# A minibinder for a bacterial HxlR-type protein

Our target is a bacterial protein containing an HxlR-type helix-turn-helix domain, a fold commonly used to recognize DNA.

Target sequence: MERTSFAQMRCSLARGLDMIGDWWSPLIIRDLFLNLTHFDELVEDLGISRNLLTRRLKSLITNGIVERVAYQQRPVRYAYRLTTAGRDLVPAILALTAWGDRWARPREGSPILFVHESCGHQFEPTVTCSVCAAAISAEAVKPVPGPGGAAKPGTMLVAERLRAARPHKPVA

The site combines a helical surface with neighboring strands and loops. We approach it with a minibinder of 65 residues.

Starting binder: MITLEEFLEIVDEMAEFLFENGYDSDETIDELIREELREQGIDESDPRFQEYFDEAKEIQRRRRQ

The two are predicted to dock like this:
């Protein structure tokens, strides 16, 4: 019913959230990442109604985040897996989980811990700069105007204020 | 405003999805229809409710035969 579509917004965050849809979708993506790939497993693990799961899976498939794979033909039965776009969401979901562990922690502690395969350590994901690998904090980010900046829903004032406040610096 | 035809198409697609995952009981189909009516903003006081429910139920009943 009432989920607002962000398709008319210019900002990438709003458009990404539109592809994800609602609060169930990150949990579904997490479970698929954890190899709960069958419909019954998702229903059992999440406590989600079958109809709501159907709607979310169909939407995630339409948006290219999830794909279905037949594992039986008579009658046809499907399992589900993440696409490349879906797998690319996993680090963001893990970062959100880490934030939840700090600020909304269950009393018994985290129910799932993660080990980084490359180094063998239990880890907490960090967000780093793709150029210099340094960690990113809210205090160390300066927004600048981008080529898609316009006074549209999602950036009504932001685009205008960034243009008005800019000094333009030549790239060396 | 969703039409009856559009509503029936949505229910049919969702019922087929549930069927392909092993869920085809009368109770599941009733639940599907009621939840989809709610999703479309058609509560039990809406003049469309009974017609949409009855038509969807009958179509899904016939498909299971």

Every structure and outcome here comes from computer modelling, so binding is predicted and never measured. Each design carries mutations in the binder and is compared with the best design so far. At the outset, the model cannot confidently place the binder on the target, so none of its residues has a contact we can trust.

## The binder's first helix

We begin by changing phenylalanine 17 to valine, trading an aromatic ring for a small branched side chain. The design ranks about the same. Its placement is still uncertain, and we keep the starting sequence.

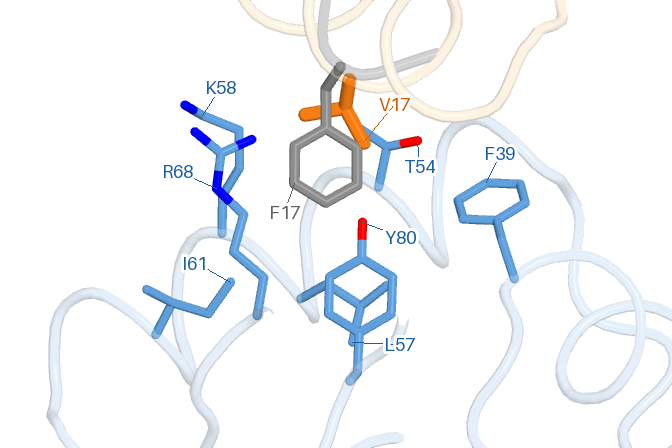
Phenylalanine 17 to valine, with the old side chain in gray, the new one in orange and target residues, including Phe39, Thr54 and Lys58, in blue. Only one of the repeated predictions is pictured each time, with dashes for its possible hydrogen bonds; the description keeps to bonds found in a majority of the models.

A turn earlier in the helix, we change methionine 14 to leucine, which is similarly hydrophobic but less flexible. This is predicted to be tolerated, with no real gain. The binder remains unplaced, and the mutation is set aside.

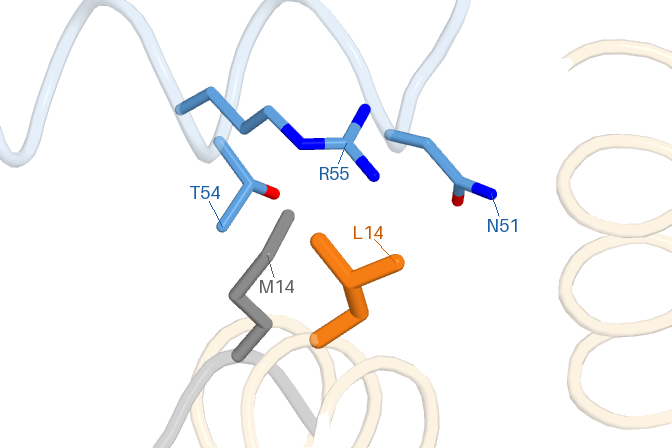
Methionine 14 to leucine, with the target's Asn51, Thr54 and Arg55.

Now take phenylalanine 17 to leucine together with asparagine 21 to aspartate, removing a ring and adding a negative charge. The pair is expected to hurt. With no reliable placement before or after, the contacts cannot tell us why.

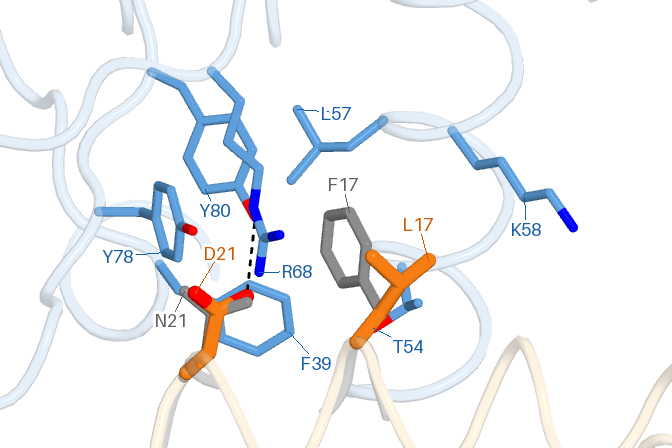
Phenylalanine 17 to leucine and asparagine 21 to aspartate, with the target's Phe39, Lys58 and Tyr80.

The next design changes leucine 18 to isoleucine and, in the second helix, glutamate 39 to lysine. It ranks worse and again lacks a trustworthy position. Either the altered shape or the reversed charge could be responsible.

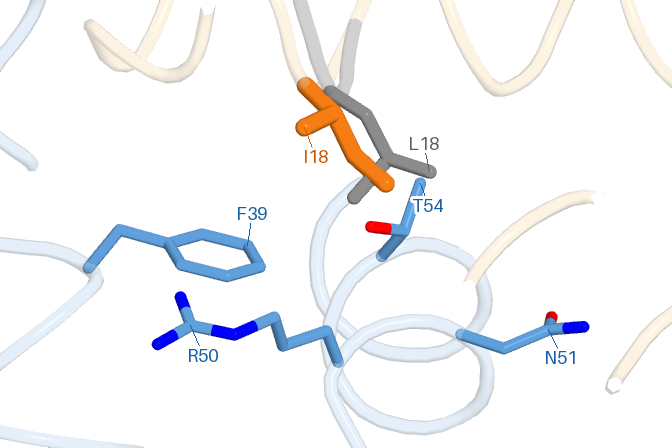
Leucine 18 to isoleucine, with the target's Phe39, Arg50, Asn51 and Thr54.

What about asparagine 21 to tryptophan, a large ring system in place of a small amide? The binder is predicted to bind more weakly. The extra surface produces no convincing interface.

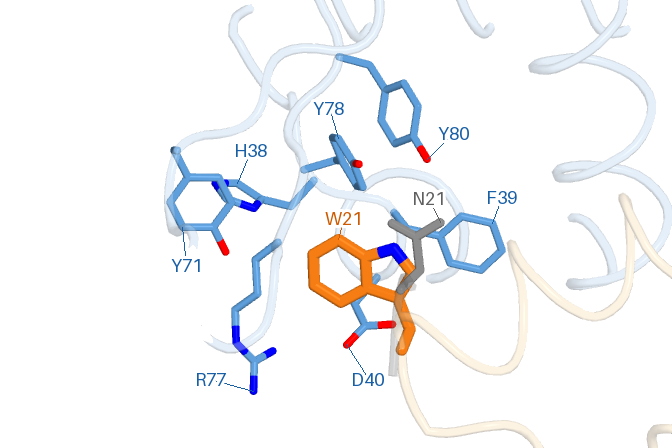
Asparagine 21 to tryptophan, with the target's Phe39, Tyr78 and Tyr80.

## The second helix alongside the first

Still working from the starting sequence, we change glutamate 31 to asparagine, shortening a side chain in the second helix and removing its charge. The ranking hardly moves, and the binder's position stays unresolved.

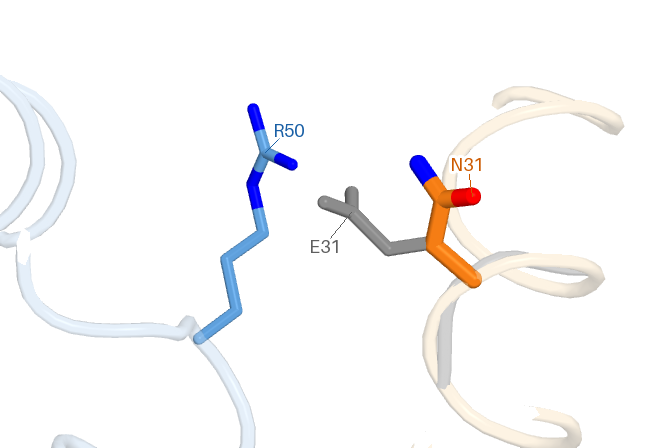
Glutamate 31 to asparagine, with the target's Arg50 and the old binder laid onto the new pose.

We then combine asparagine 21 to tyrosine with glutamate 36 to isoleucine, making both helices more hydrophobic. The combination is predicted to be damaging. There are still no dependable contacts to explain the result.

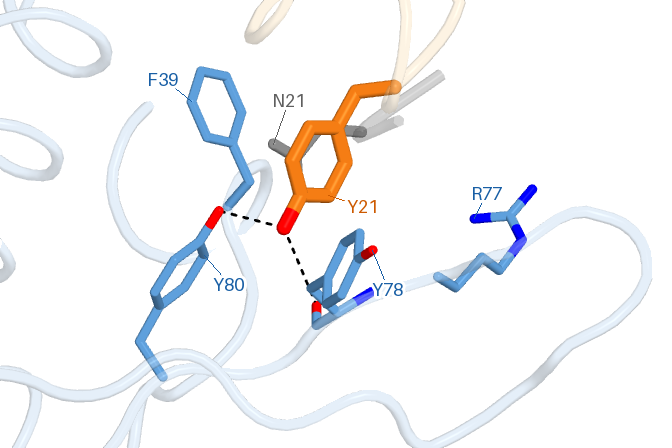
Asparagine 21 to tyrosine, with the target's Phe39, Arg77, Tyr78 and Tyr80.

Leucine 32 to lysine puts a positive charge where the binder had a hydrocarbon side chain. This design ranks worse. The charge may sit poorly near such a basic site, but without a settled placement that is a guess.

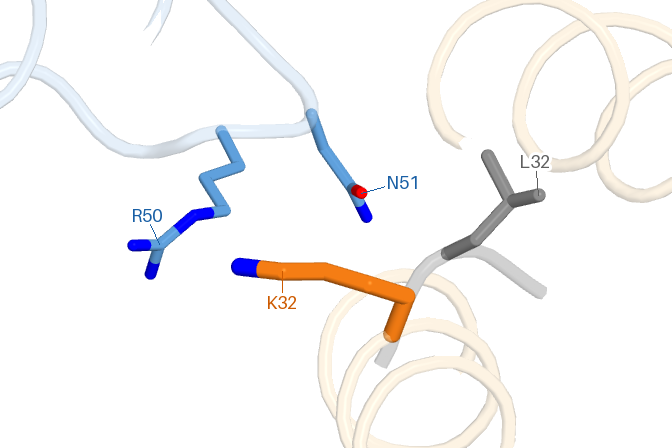
Leucine 32 to lysine, with the target's Arg50 and Asn51.

Back in the first helix, phenylalanine 17 to aspartate introduces the opposite charge. Predicted binding weakens, and no clear interface appears. Valine made little difference here, so the cost may lie in the charge or in aspartate's poor fit to helices.

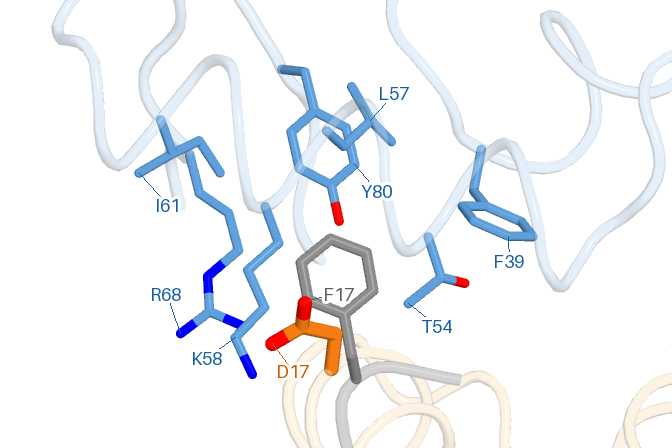
Phenylalanine 17 to aspartate, with the target's Phe39, Leu57, Lys58 and Ile61.

Next come methionine 14 to leucine, leucine 32 to methionine and glutamate 39 to aspartate, all conservative mutations of residues with no established contacts. The design ranks far better and becomes the best design so far, with all three carried forward.

The model now places the binder with confidence. The binder's Leu14 rests against the target's Asn51 and Thr54. Its Met32 lies against the target's Asn51 and hydrogen-bonds to it through the backbone, while its Asp39 forms a salt bridge with the target's Arg55. Together they plausibly help both helices settle on one patch. Leu14 alone changed little, so the gain needs at least one of the other mutations, though we cannot say which.

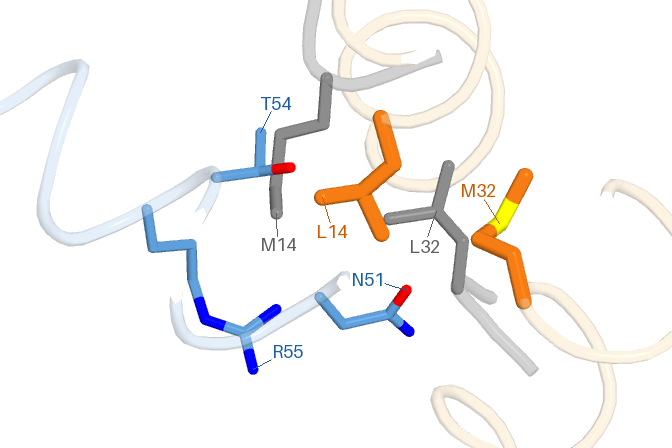
Methionine 14 to leucine and leucine 32 to methionine, with the target's Asn51, Thr54 and Arg55.

## The loop and its flanking helices

On this new background we change phenylalanine 19 to lysine, tyrosine 23 to tryptophan and glutamate 31 to phenylalanine. The binder's Phe19 touches the target's Pro75 and makes a backbone hydrogen bond to its Arg77. Tyr23, in the binder's loop, lies against the target's Phe39, Asp40 and Arg50, and the binder's Glu31 pairs with that same arginine.

The design is predicted to bind far more weakly, and its placement becomes uncertain again. Removing a salt bridge, enlarging the loop residue and adding positive charge near an arginine could each contribute.

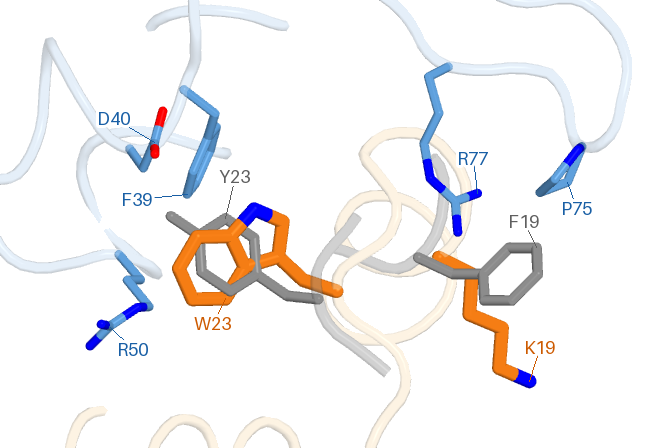
Tyrosine 23 to tryptophan and phenylalanine 19 to lysine, with the target's Phe39, Asp40, Arg50, Pro75 and Arg77.

Consider isoleucine 10 to alanine with threonine 28 to serine. The binder's Ile10 has no consistent contact with the target, while its Thr28 leans on the target's Arg50. These mutations are predicted to be advantageous, and we keep both.

Ala10 makes no lasting contact either, and Ser28 only grazes the arginine. Elsewhere, the binder's Leu14 now reaches the target's Arg55, and its Met32 stops packing against the target's Asn51. Smaller side chains may let the helices settle differently, but the contacts offer no clear explanation.

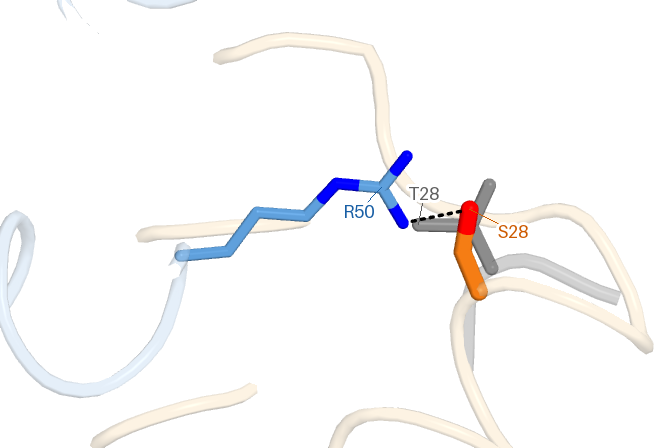
Threonine 28 to serine, with the target's Arg50.

Now we change phenylalanine 17 to isoleucine, methionine 32 to leucine and glutamate 35 to aspartate. The binder's Phe17 sits among the target's Phe39, Thr54, Leu57, Lys58, Ile61 and Tyr80. The binder's Met32 has its backbone bond to the target's Asn51, and its Glu35 touches that asparagine and hydrogen-bonds to the target's Ser49.

The result ranks far worse. Ile17 reaches only the target's Thr54 and Lys58, and Asp35 keeps touching Asn51 but loses Ser49. Leu32 preserves the backbone bond. The likely problem is reach, with shorter side chains leaving a hydrophobic pocket underfilled and a hydrogen bond broken.

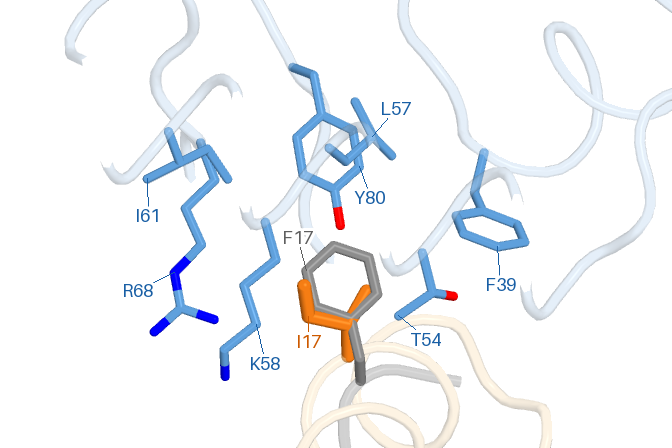
Phenylalanine 17 to isoleucine, with the target's Phe39, Thr54, Leu57, Lys58, Ile61 and Tyr80.

Another design brings together glutamate 13 to phenylalanine, leucine 18 to isoleucine and tyrosine 23 to histidine. The binder's Glu13 just brushes the target's Lys58, while its Leu18 and Tyr23 both rest on the target's Phe39 and Arg50.

This set is expected to hurt, although it adds contacts. Phe13 meets the target's Arg55 and Lys58, with a backbone bond to the lysine, which also gains a salt bridge to the binder's Glu16. His23 keeps the tyrosine's packing and hydrogen-bonds to the target's Asp40 and Arg50. However, Ile18 exchanges the target's Phe39 for Asn51, and the binder's Asn21 stops packing on the target's Tyr80. Those losses against aromatic rings may outweigh the gains.

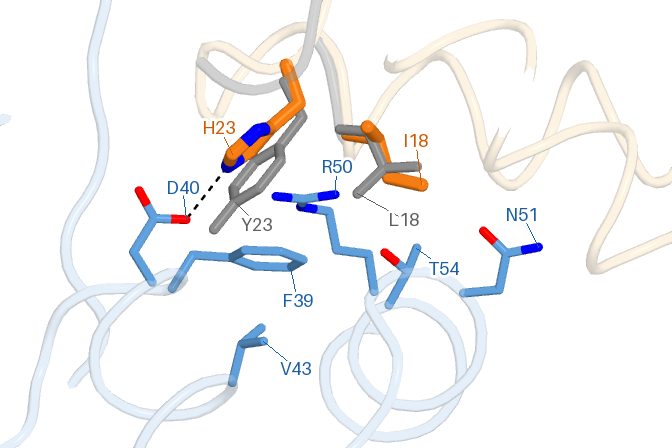
Tyrosine 23 to histidine and leucine 18 to isoleucine, with the target's Phe39, Asp40, Arg50 and Asn51.

## The surface around the target's Thr54

Here is a single mutation, leucine 18 to glutamine, at the binder residue that lies against the target's Phe39 and Arg50. The design is predicted to bind more tightly and takes over as the best design so far.

Gln18 gives up the target's Phe39, stays against Arg50 and hydrogen-bonds to Asn51 and Thr54. The binder's Glu20 also gains contact with the target's Val76, and its Glu35 bonds to the backbone of the target's Asn51. This time we can credit one mutation. Isoleucine also lost the phenylalanine contact, but glutamine's amide can satisfy the polar neighbors, which probably repays that loss.

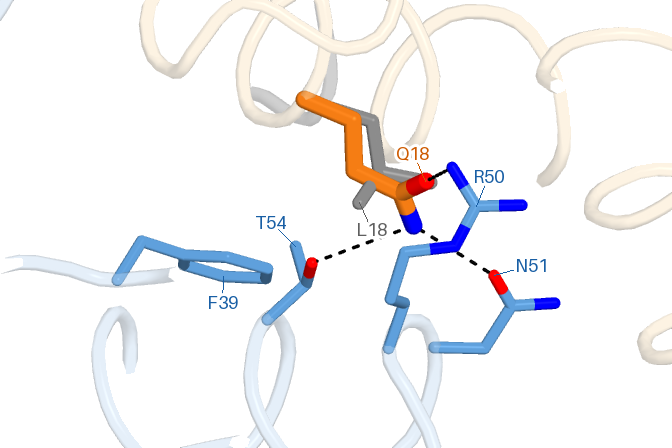
Leucine 18 to glutamine, with the target's Phe39, Arg50, Asn51 and Thr54.

With Gln18 in place, we change phenylalanine 17 to isoleucine, glutamate 20 to arginine and asparagine 21 to isoleucine. The binder's Phe17 occupies its pocket. Its Glu20 forms a salt bridge with the target's Arg68, lies against Val76 and Tyr78, and bonds to Tyr78 backbone to backbone. The binder's Asn21 touches the target's Phe39 and Tyr80 and hydrogen-bonds to the latter.

The combination is predicted to be severely damaging. The binder shifts, and Ile21 moves into the pocket by the target's Leu57 and Ile61, while Ile17 retains only Thr54 and Lys58. Arg20 replaces the salt bridge with a backbone bond and sits near the target's Lys58, where the charges should repel. The binder's Asp24 and Glu27 pick up contacts, but its Gln18 loses its packing and hydrogen bonds. The new contacts apparently cannot make up for the disrupted ones.

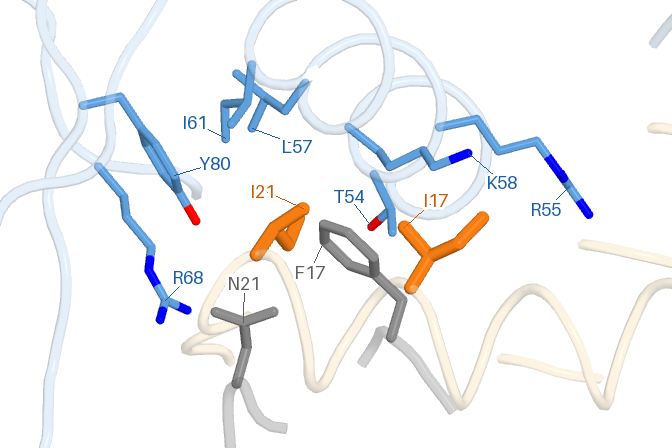
Asparagine 21 to isoleucine and phenylalanine 17 to isoleucine, with the target's Leu57, Lys58, Ile61 and Tyr80 and the old binder laid onto the new pose.

Next we try leucine 14 to methionine, glutamine 18 to asparagine and tyrosine 23 to leucine. The binder's Leu14 covers the target's Asn51, Thr54 and Arg55. Its Gln18 touches the target's Arg50 and bonds to Asn51 and Thr54, and its Tyr23 lies against the target's Phe39, Asp40 and Arg50.

Predicted binding is much weaker. On the target, Met14 keeps only Asn51, Asn18 keeps only the bond to Thr54, and Leu23 loses Asp40. The binder's Phe17, Glu31 and Glu35 also let go of the target's Phe39, Arg50 and Ser49, respectively. This widespread loosening suggests that matching a side chain's chemistry is not enough when its length or shape changes.

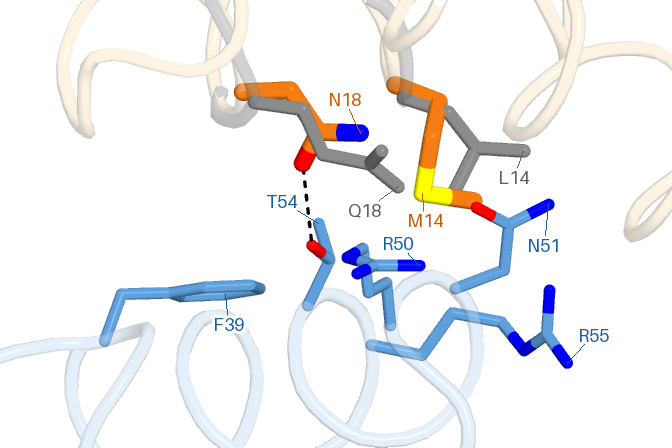
Glutamine 18 to asparagine and leucine 14 to methionine, with the target's Arg50, Asn51, Thr54 and Arg55.

What happens with phenylalanine 17 to tyrosine and glutamate 20 to methionine? The binder's Phe17 sits by the target's Phe39, Thr54, Leu57, Lys58 and Tyr80, and its Glu20 engages the target's Arg68, Val76 and Tyr78.

The design ranks worse. Tyr17 touches only the target's Thr54 and Lys58, perhaps because its hydroxyl does not fit the pocket. Met20 holds on to the target's Tyr78 but loses Val76 and cannot form the salt bridge. The binder's Glu35 also loses its bond to the backbone of the target's Asn51. Either mutation could account for the decline.

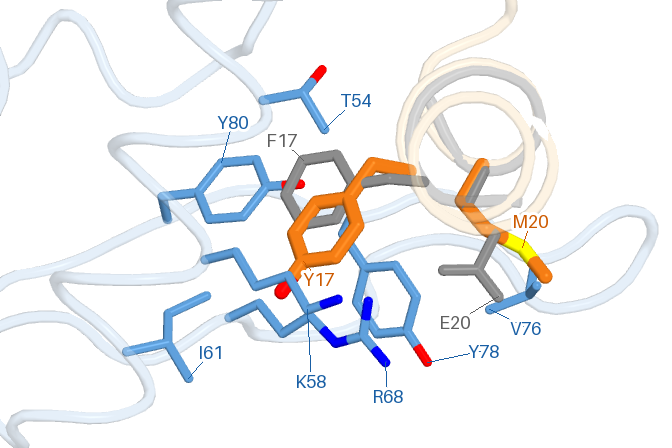
Phenylalanine 17 to tyrosine and glutamate 20 to methionine, with the target's Thr54, Lys58, Arg68 and Tyr78.

We also change leucine 14 to threonine, glutamate 35 to asparagine and glutamate 36 to histidine. The binder's Leu14 rests on the target's Asn51, Thr54 and Arg55, its Glu35 bonds to the target's Ser49 and Asn51, and its Glu36 pairs with the target's Arg55.

These mutations are expected to hurt badly, and the model can no longer place the binder reliably. Removing hydrophobic bulk and negative charge together probably weakens the hold of both helices on this patch.

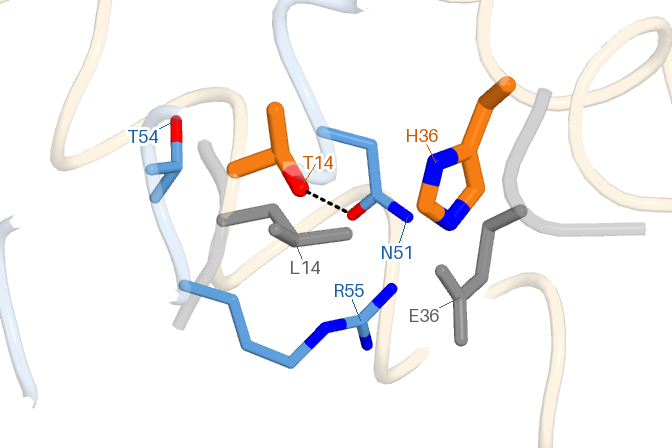
Leucine 14 to threonine and glutamate 36 to histidine, with the target's Asn51, Thr54 and Arg55.

## The whole interface

The best design overall is the one that introduced Gln18, and it also carries Ala10, Leu14, Ser28, Met32 and Asp39. It ranks far better than the start and has a confidently predicted interface.

Final binder: MITLEEFLEAVDELAEFQFENGYDSDESIDEMIREELRDQGIDESDPRFQEYFDEAKEIQRRRRQ

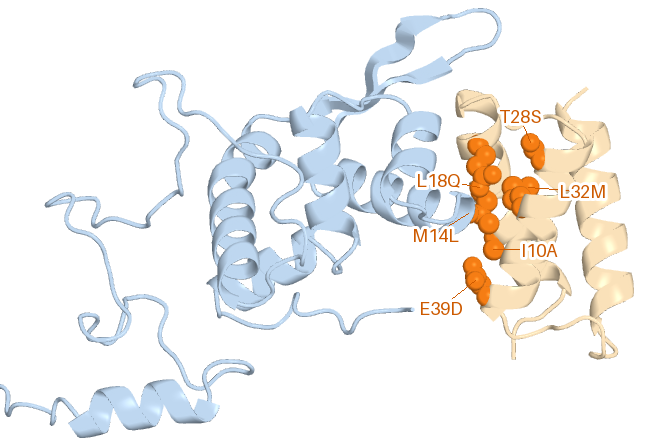
The final complex, with the target in pale blue, the binder in pale orange and the side chains that differ from the start as orange spheres.

So what does this target want? The predictions favor a hydrophobic anchor surrounded by well-placed polar groups. On the binder, that means phenylalanine at 17 for the pocket by the target's Phe39, Leu57 and Tyr80, leucine at 14 against the target's Thr54 and Arg55, and glutamine at 18, long enough to bond to both Asn51 and Thr54. The binder's Asn21 and Tyr23 complete the cover of the target's Phe39.

They also favor acidic partners for the target's arginines: the binder's Glu20 for Arg68, Glu31 for Arg50, and Glu36 and Asp39 for Arg55. The binder's Glu35 supplies the reach to the target's Ser49, while its Ser28 and Met32 contribute backbone bonds.

The modelled results argue against shrinking the anchor or adding a hydroxyl to it, shortening the hydrogen-bonding side chains at 18 and 35, and removing or reversing the negative charges that face the target's arginines. Most of these preferences come from mutations made in groups, and the gain from glutamine at 18 is the one improvement traced to a single change.